# Editing a minibinder against a FIST domain

The binder covers a patch of its target, a FIST domain-containing protein from an Omnitrophica bacterium, where a helix lies beside a strand. The helix offers proline, methionine and aromatic side chains bordered by charged groups, and the strand adds a glutamate and a phenylalanine. All structures and binding effects described here are predicted, not measured.

Target sequence: MVGKAPELDFMVDYEIRSARRYQRFVSMVMVGNDSVDEKFQAIFPDVVRDSDECFCTDKGAFVLMGETDGTGALIAIDRYKKFFEGSVDLRFGVASFPFDGNTAEELISTALRRFGQARNGEIGTVVTTG

Starting binder, 78 residues: MELKEFFKKLFKKYFPDKEELYDQFDDFLEYAIDNGKFNSYKWEDDDDDIKYIFFKFYRDFEKYYKSGKFDKFKKLIQ

Structure prediction before any mutation:
């Protein structure tokens, strides 16, 4: 139903270009479940740190994490799991520049694909490979 | 062109479906400029850096608007 935010591709591309220039990392996390309700959409942006950018989708949210590698993304994911434990069933797909892609399209599509794989797993599944 | 005018053009370009927020965005932007948010920034048309700053600023505005917390807005620009 809701399409991508018009700024998503540009902001991810900008972060990747910055990370490439300064030899840093970027992570993208797709977080959600089979369906998410308006409560998740209203609350989750307040759970995301100010340094990260949250983009709502129909199945959850994308989180853009500048200067963050896969390990840093997992730390953030643990915080999300603890916050929503017992209230919202979450799964996670992670893609990190440069290991999982070199363009905004590659990172976004990889995070989405891994989220799709995570939805086939148990609650709390985090897919970081494939 | 002035930064204010450029940001307002970008708002209309990228968020045409949010016309109802335009006046409030204008107020938010004017207040930020008056309080020095962008005083040290040098920019030119077609600058990806200023476009990124615009998107970050718009997203701060959106959080402020949805929260209903005018006090949070004042803290952001001090």
């Amino acid at each position: 139903m809701v399409g991508k935010a018009p700024e998503l591709d540009f902001m991810v591309d900008y972060e990747i270009r910055s990370a490439r220039r300064y030899q840093r990392f970027v992570s993208m996390v797709m977080v959600g479940n089979d369906s998410v309700d308006e409560k998740f959409q209203a609350i989750f942006p307040d759970v995301v740190r100010d340094s990260d950018e949250c983009f709502c989708t129909d199945k959850g949210a994308f989180v853009l994490m500048g200067e963050t590698d896969g390990t840093g993304a997992l730390i953030a994911i643990d915080r999300y799991k603890k916050f929503f434990e017992g209230s919202v069933d979450l799964r996670f797909g992670v893609a990190s520049f440069p290991f999982d892609g070199n363009t905004a399209e590659e990172l976004i599509s990889t995070a989405l694909r891994r989220f799709g794989q995570a939805r086939n797993g148990e609650i709390g599944t985090v897919v970081t490979t494939g | 062109m002035e930064l204010k005018e450029f940001f307002k053009k970008l708002f209309k370009k990228y968020f045409p479906d949010k016309e109802e927020l335009y006046d409030q965005f204008d107020d938010f932007l004017e207040y930020a400029i008056d309080n020095g948010k962008f005083n040290s920034y040098k920019w030119e048309d077609d600058d990806d850096d200023i476009k990124y700053i615009f998107f970050k600023f718009y997203r701060d505005f959106e959080k402020y608007y949805k929260s209903g917390k005018f006090d949070k807005f004042k803290k952001l620009i001090q």

The binder's third helix makes most of the initial contacts. Its Y52 and F55 cover target F10 and M11, its D48 pairs with target R17, and its K56 and R59 pair with target E53. Binder F15 reaches from a loop to target P6 and E7.

Each mutant is built on, and compared with, the best design so far, called the parent sequence. Residues belong to the binder unless marked as the target's; both chains have a Y14 and an F55.

## 1. S67→K

S67 lies in a loop and makes no lasting contact with the target. The mutant scores above the starting design and becomes the parent sequence. K67 also stays free, but nearby K69 gains a salt bridge to target D46, so the benefit may come indirectly, through the positioning of this neighbor.

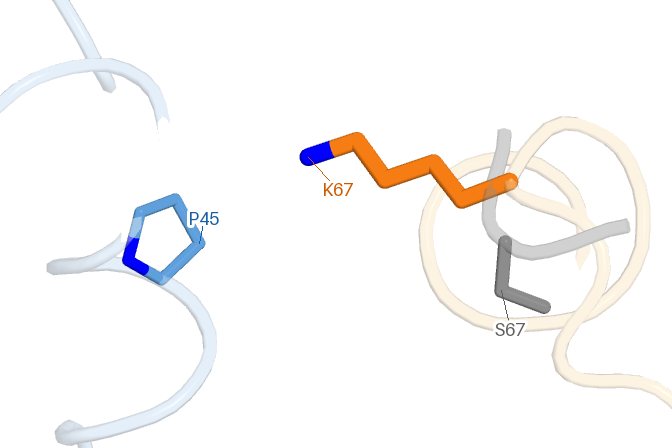
S67→K near target P45, with the old side chain in gray, the new in orange and the target in blue. The close-ups each come from a single predicted structure, whose polar contacts are dashed; the text follows the consensus of the predictions, so the two can differ.

## 2. N39→A + R59→N

Loop residue N39 has no steady target contact. R59, in helix 3, forms salt bridges with target E7 and E53, rests against target M11 and F55, and hydrogen-bonds to the backbone of target C54. The pair is computed to be favorable and is kept.

A39 remains uninvolved, while N59 hydrogen-bonds to target E53 and touches target F55. Binder F55 now reaches target P6 and Y58 meets target E7, although D60 approaches the like-charged target E53. A shorter residue at 59 may let the helix settle better, but neither edit is tested alone.

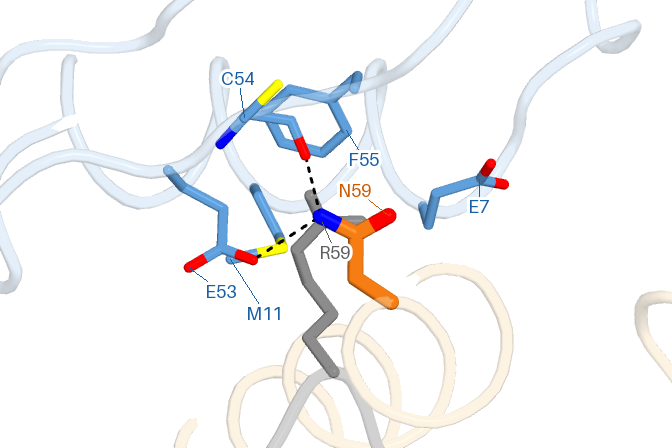
R59→N among target E7, M11, E53, C54 and F55.

## 3. Y58→F + N59→L

In helix 3, Y58 leans on target E7, while N59 bonds to target E53 and touches target F55. The mutant scores level with the parent sequence, which stays. F58 preserves its contact, and L59 exchanges the hydrogen bond for packing against target M11. K63 swaps a salt bridge with target E53 for a backbone hydrogen bond to target P45, and D60 no longer crowds target E53. Gains and losses plausibly cancel.

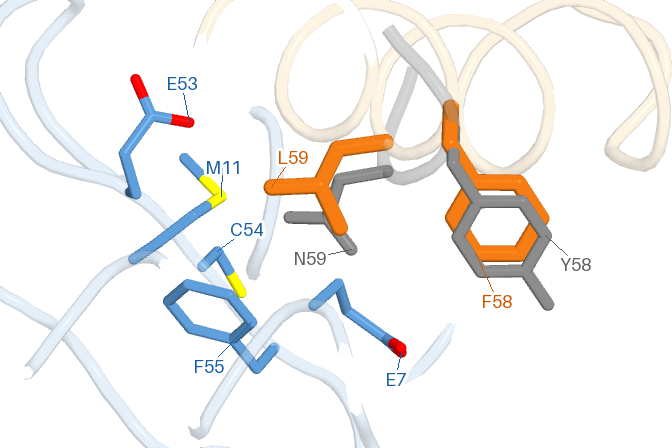
Y58→F + N59→L beside target E7, M11, E53, C54 and F55.

## 4. F55→S + K56→I

F55 sits against target P6, E7, F10 and M11, and K56 lies along target M11 while pairing with target E53. These edits are computed to be strongly unfavorable and are dropped. No reliable bound arrangement emerges. Removing a central ring together with a salt bridge probably takes too much from the interface.

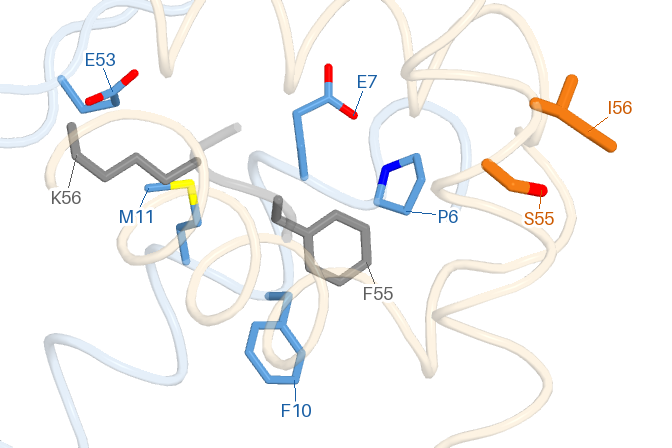
F55→S + K56→I overlaid on the earlier pose, with target P6, E7, F10, M11 and E53.

## 5. F73→Y + L76→K

Neither F73 nor L76, both in helix 4, steadily touches the target. The mutant scores above the parent sequence, and both edits carry forward. The new side chains are more polar but make no lasting target contact either, so the contacts do not explain the gain.

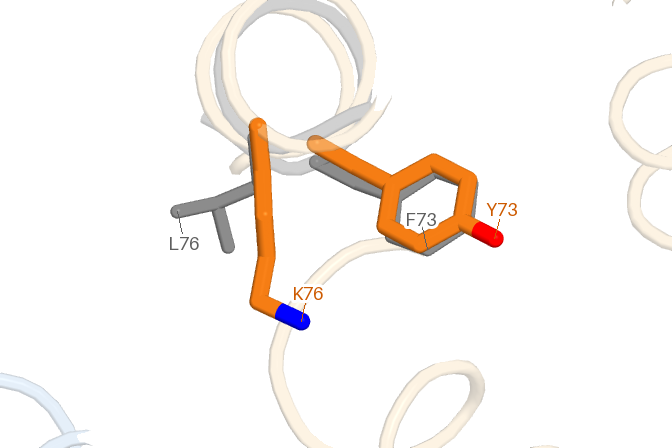
F73→Y + L76→K, with no target residue near enough to draw.

## 6. F15→M + D49→E

F15 covers target P6 and E7, and D49 in helix 3 hydrogen-bonds to target Y14. Scoring far below the parent sequence, this mutant is discarded. M15 loses hold of the target, and E49 only grazes target Y14. Binder Y14, Y58 and N59 also lose packing, though K63 gains a backbone hydrogen bond to target P45. Flexible methionine may replace a flat ring poorly, and glutamate may be too long for aspartate's bond.

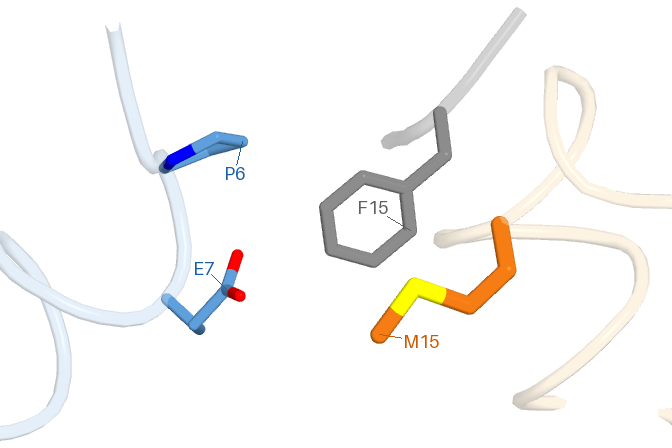
F15→M beside target P6 and E7.

## 7. F15→Y + F55→H + K69→R

F15 and F55 share target P6 and E7, with F55 also covering target F10 and M11. K69, in helix 4, bonds to the backbone of target A42 and pairs with target D46. The combination is computed to be neutral and is not adopted.

Y15 still meets target P6 and adds hydrogen bonds to target E7. H55 retains phenylalanine's partners, and R69 retains lysine's. Elsewhere N59 gains contacts, but E62 nears the like-charged target E7. Conserving rings and charge probably conserves the interface, though opposing effects could be hidden.

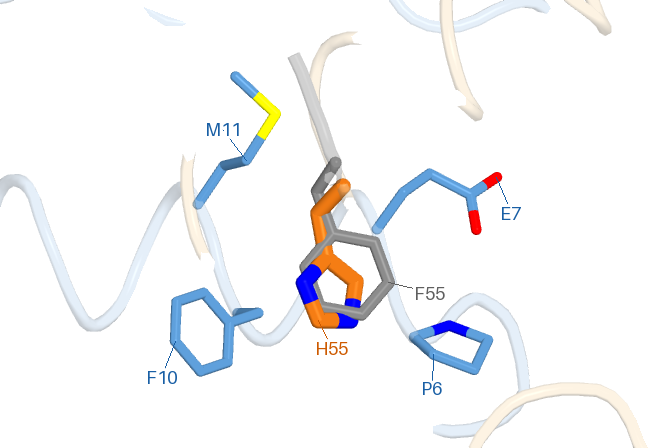
F55→H among target P6, E7, F10 and M11.

## 8. Y52→W + F55→V

Y52 rests on target M11 and Y14 and hydrogen-bonds to target E15; one turn along, F55 covers target P6, E7, F10 and M11. The mutant scores far below the parent sequence and is set aside. It cannot be placed confidently on the target. Tryptophan is bulkier than tyrosine and lacks its hydroxyl, while valine is short and branched, so either could spoil the fit.

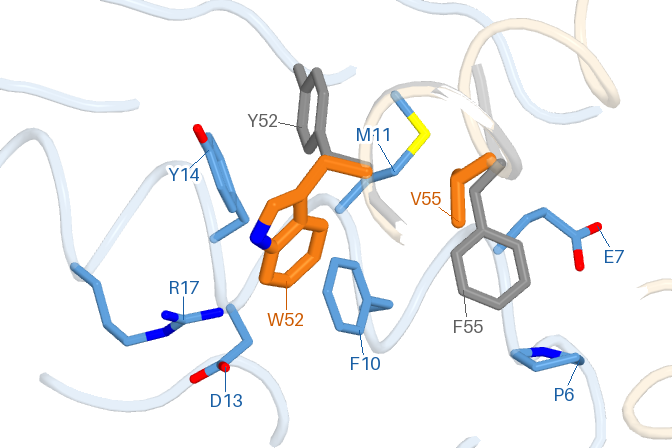
Y52→W + F55→V overlaid on the earlier pose, near target residues including F10, M11 and Y14.

## 9. Y14→F + D48→E

Binder Y14, in helix 1, touches target P6. D48 lies against target F10 and Y14 and pairs with target R17. These conservative edits are computed to be highly unfavorable and are not kept. F14 only brushes target P6, and E48 loses target Y14 while keeping its other partners. The tyrosine hydroxyl, aspartate's shorter reach, or both may matter for close packing.

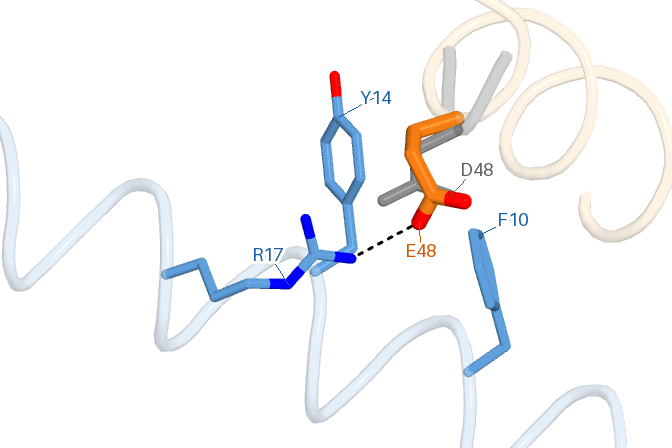
D48→E with target F10, Y14 and R17.

## 10. F55→R + K63→L + K67→L

F55 occupies the patch around target F10 and M11. K63, in helix 3, touches target P45 and C54 and pairs with target E53, while K67 just reaches target Q41. The mutant scores far below the parent sequence, which is retained. No dependable complex is predicted. Likely costs are a charge placed on a largely nonpolar patch and the removal of the K63 salt bridge.

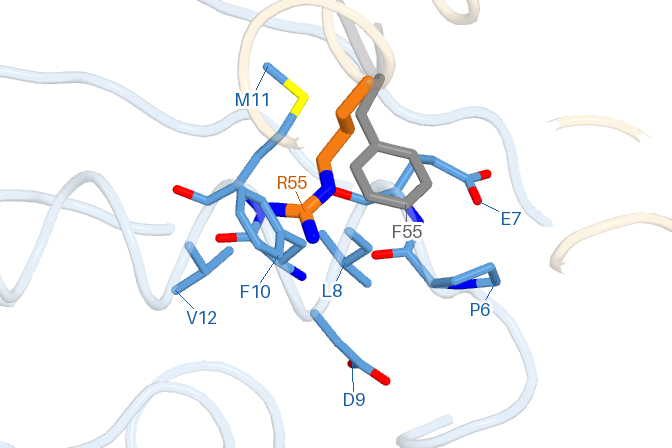
F55→R overlaid on the earlier pose, beside target P6 through V12.

## 11. K13→E

K13, in helix 1, has no stable partner on the target. Reversing its charge is computed to make no real difference, so lysine stays. E13 finds no partner either, suggesting a tolerant position, although F15 loses its contact with target E7.

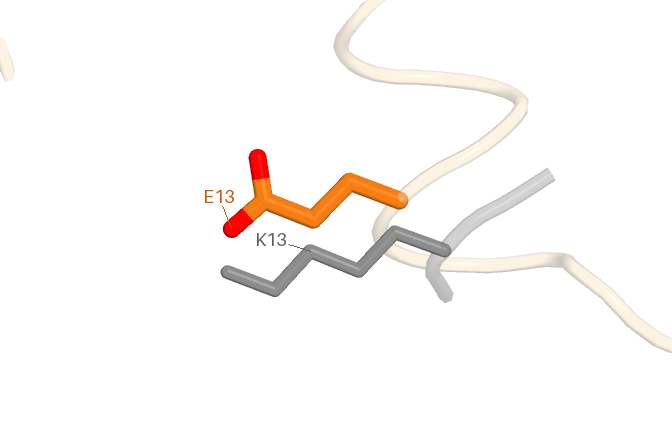
K13→E, with no target residue within drawing range.

## 12. F15→M + K51→S + K56→Q

F15 meets target P6 and E7. In helix 3, K51 lies against target F10, and K56 touches target M11 and pairs with target E53. The set is computed to be strongly unfavorable and is rejected. Its placement on the target is uncertain. Lysine offers a hydrocarbon stem as well as a charge, so lost packing at 51 may compound the missing salt bridge at 56 and ring at 15.

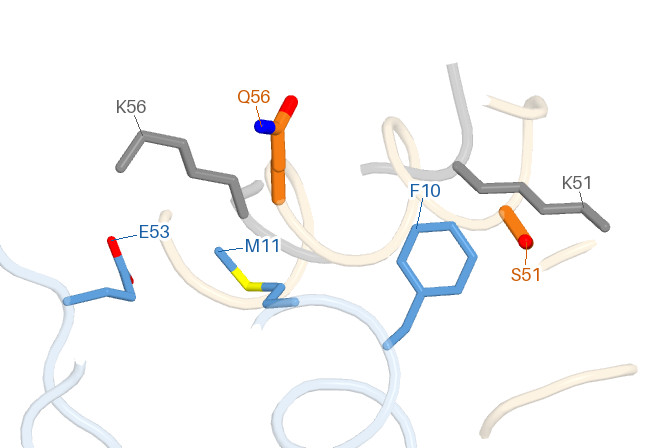
K51→S + K56→Q overlaid on the earlier pose, with target F10, M11 and E53.

## 13. Y52→S + F55→L

Y52 and F55 flank target M11, with Y52 also bonding to target E15. This mutant scores far below the parent sequence and goes no further. It yields no convincing bound structure. Serine probably leaves tyrosine's site unfilled, and leucine, though hydrophobic, lacks a flat face; their separate costs are unknown.

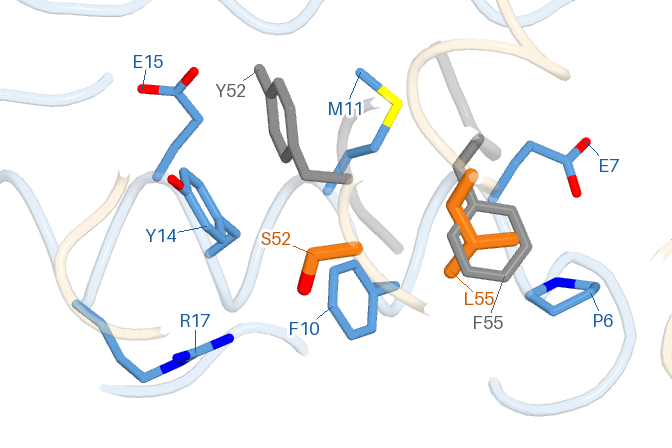
Y52→S + F55→L overlaid on the earlier pose, near target residues including F10, M11, Y14 and E15.

## 14. D60→K

In the current parent sequence, D60 of helix 3 has no steady target contact. This single edit is computed to be very unfavorable, and aspartate stays. K60 merely skims target D50, and although K76 gains a salt bridge to that residue, K63 loses its own to target E53. Another positive charge between K56 and K63 may disturb their arrangement. A residue can evidently matter without gripping the target itself.

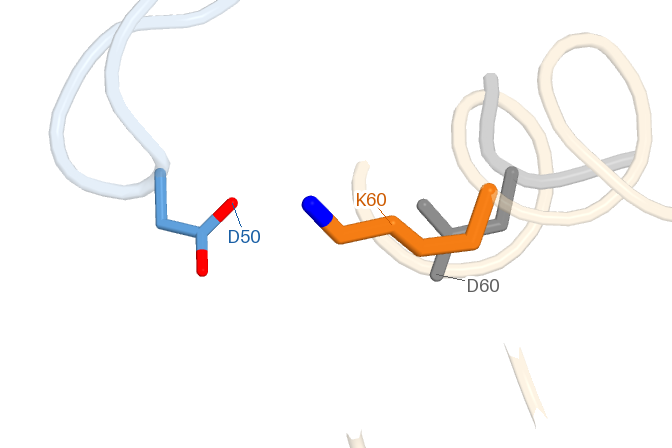
D60→K near target D50.

## 15. Y58→L + K63→F

Y58 contacts target E7, while K63 rests on target P45 and C54 and pairs with target E53. The mutant scores far below the parent sequence and is dropped. No binding mode is predicted with confidence. Phenylalanine cannot replace the salt bridge, and the loss of the ring at 58 may add to the cost.

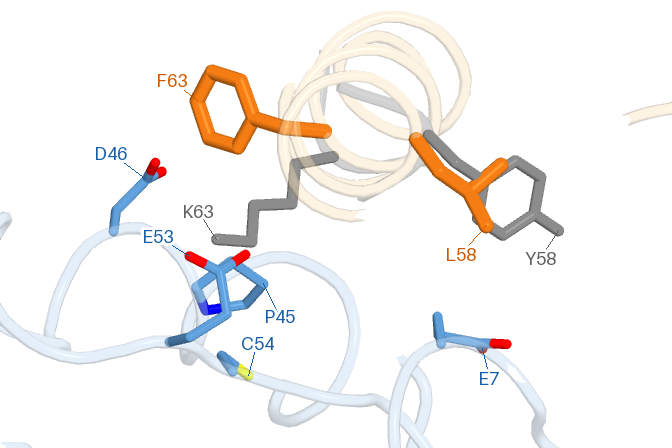
Y58→L + K63→F overlaid on the earlier pose, with target E7, P45, D46, E53 and C54.

## 16. F15→L + K67→L

Of these loop residues, F15 covers target P6 and E7, and K67 grazes target Q41. The pair is computed to be markedly unfavorable and is not retained. L67 gains packing against target A42 and P45, but L15 scarcely reaches target E7. Binder Y14 and F55 both lose target P6, and K63 loses its bridge to target E53. As with methionine, the ring's absence at 15 may loosen neighboring contacts.

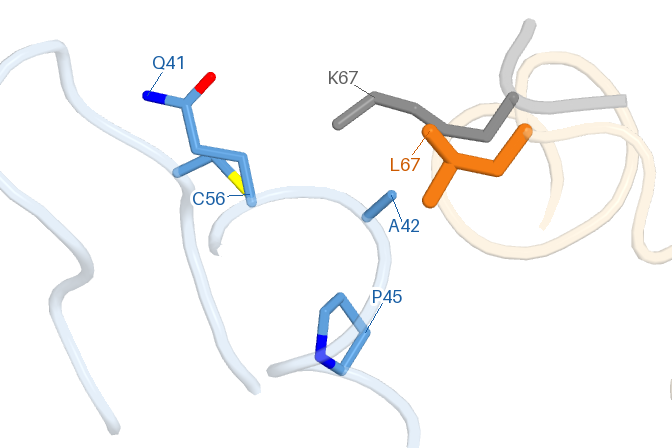
K67→L with target Q41, A42, P45 and C56.

## 17. Y14→F + D48→G

Binder Y14 touches target P6, and D48 engages target F10, Y14 and R17. The result scores far below the parent sequence, which stands. The complex cannot be modelled reliably. Glycine removes the salt-bridging side chain and may weaken the helix. However, Y14→F is shared with mutant 9, so position 48 cannot be singled out.

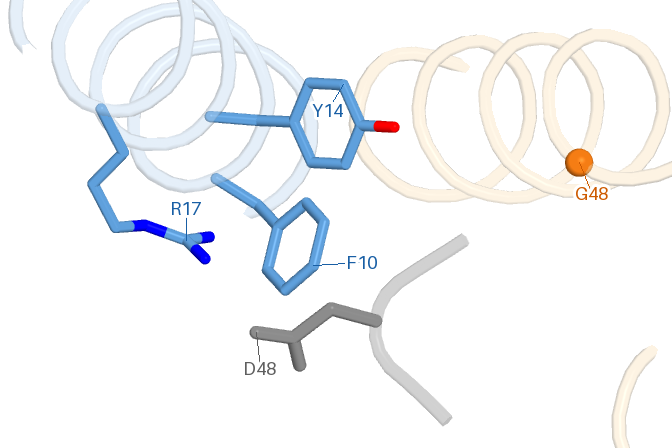
D48→G overlaid on the earlier pose, with target F10, Y14 and R17.

## 18. K4→L + F15→Y + S40→G

K4 in helix 1 and S40 in a loop lack steady target contacts, whereas F15 lies on target P6 and E7. The mutant scores above the parent sequence and replaces it. L4 and G40 stay out of the interface, while Y15 keeps its ring on target P6 and hydrogen-bonds to target E7. That bond is a plausible contributor, but F15→Y also appears in the neutral mutant 7, so the accompanying edits may matter.

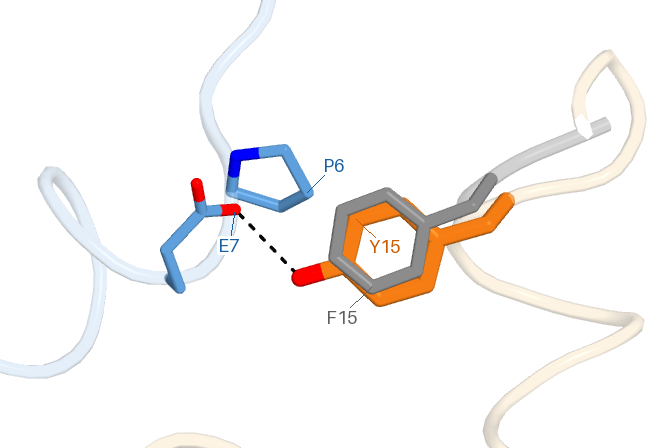
F15→Y beside target P6 and E7.

## 19. N59→Y + K69→P

N59 bonds to target E53 and lies against target E53 and F55; K69 holds target D46 and the backbone of target A42. The edits are computed to be strongly unfavorable and are discarded. Y59 moves its hydrogen bond to target E7, P69 makes no lasting contact, and despite some new packing, Y52, F55 and K56 each lose some of their own. A bulky residue at 59 may displace helix 3, while proline removes a charge and may distort helix 4.

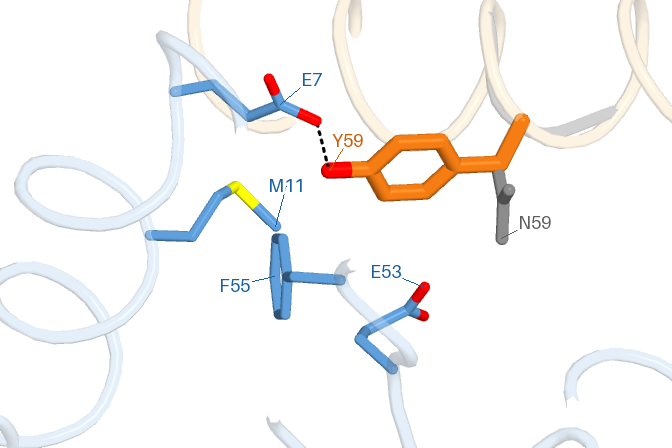
N59→Y with target E7, M11, E53 and F55, the old binder overlaid on the new pose.

## The resulting design and its lessons

The best design is mutant 18, which carries K4→L + F15→Y + N39→A + S40→G + R59→N + S67→K + F73→Y + L76→K. It scores far above the start, and its interface is predicted with confidence.

Final sequence: MELLEFFKKLFKKYYPDKEELYDQFDDFLEYAIDNGKFAGYKWEDDDDDIKYIFFKFYNDFEKYYKKGKFDKYKKKIQ

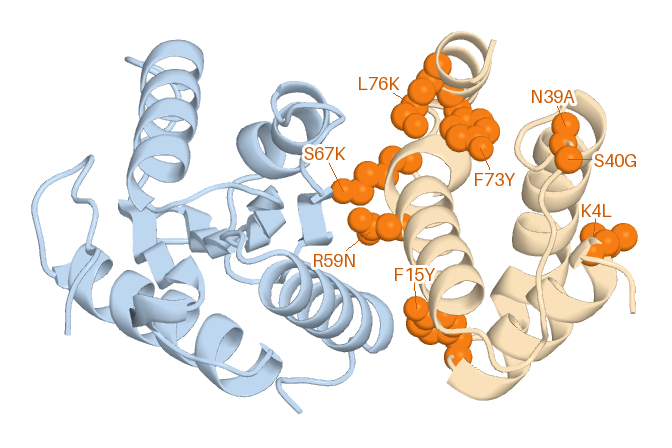
The final complex, with the target pale blue, the binder pale orange and side chains that differ from the start as orange spheres.

The predictions favor rings over the target's exposed helix: tyrosine at 52, phenylalanine or possibly histidine at 55, and tyrosine or phenylalanine at 15, supported by binder Y14 and Y58. Position 59 appears to suit a medium-sized residue such as asparagine or leucine.

Around this center, they favor matched polar groups: D48 facing target R17, D49 bonding to target Y14, K56 and K63 facing target E53, and K69 and K72 facing target D46. They argue against lysine at 60, the one loss traced to a single edit. On the evidence of combined edits, they also favor keeping D48, D49 and the interface lysines, and avoiding nonaromatic residues at 15, 52 and 55.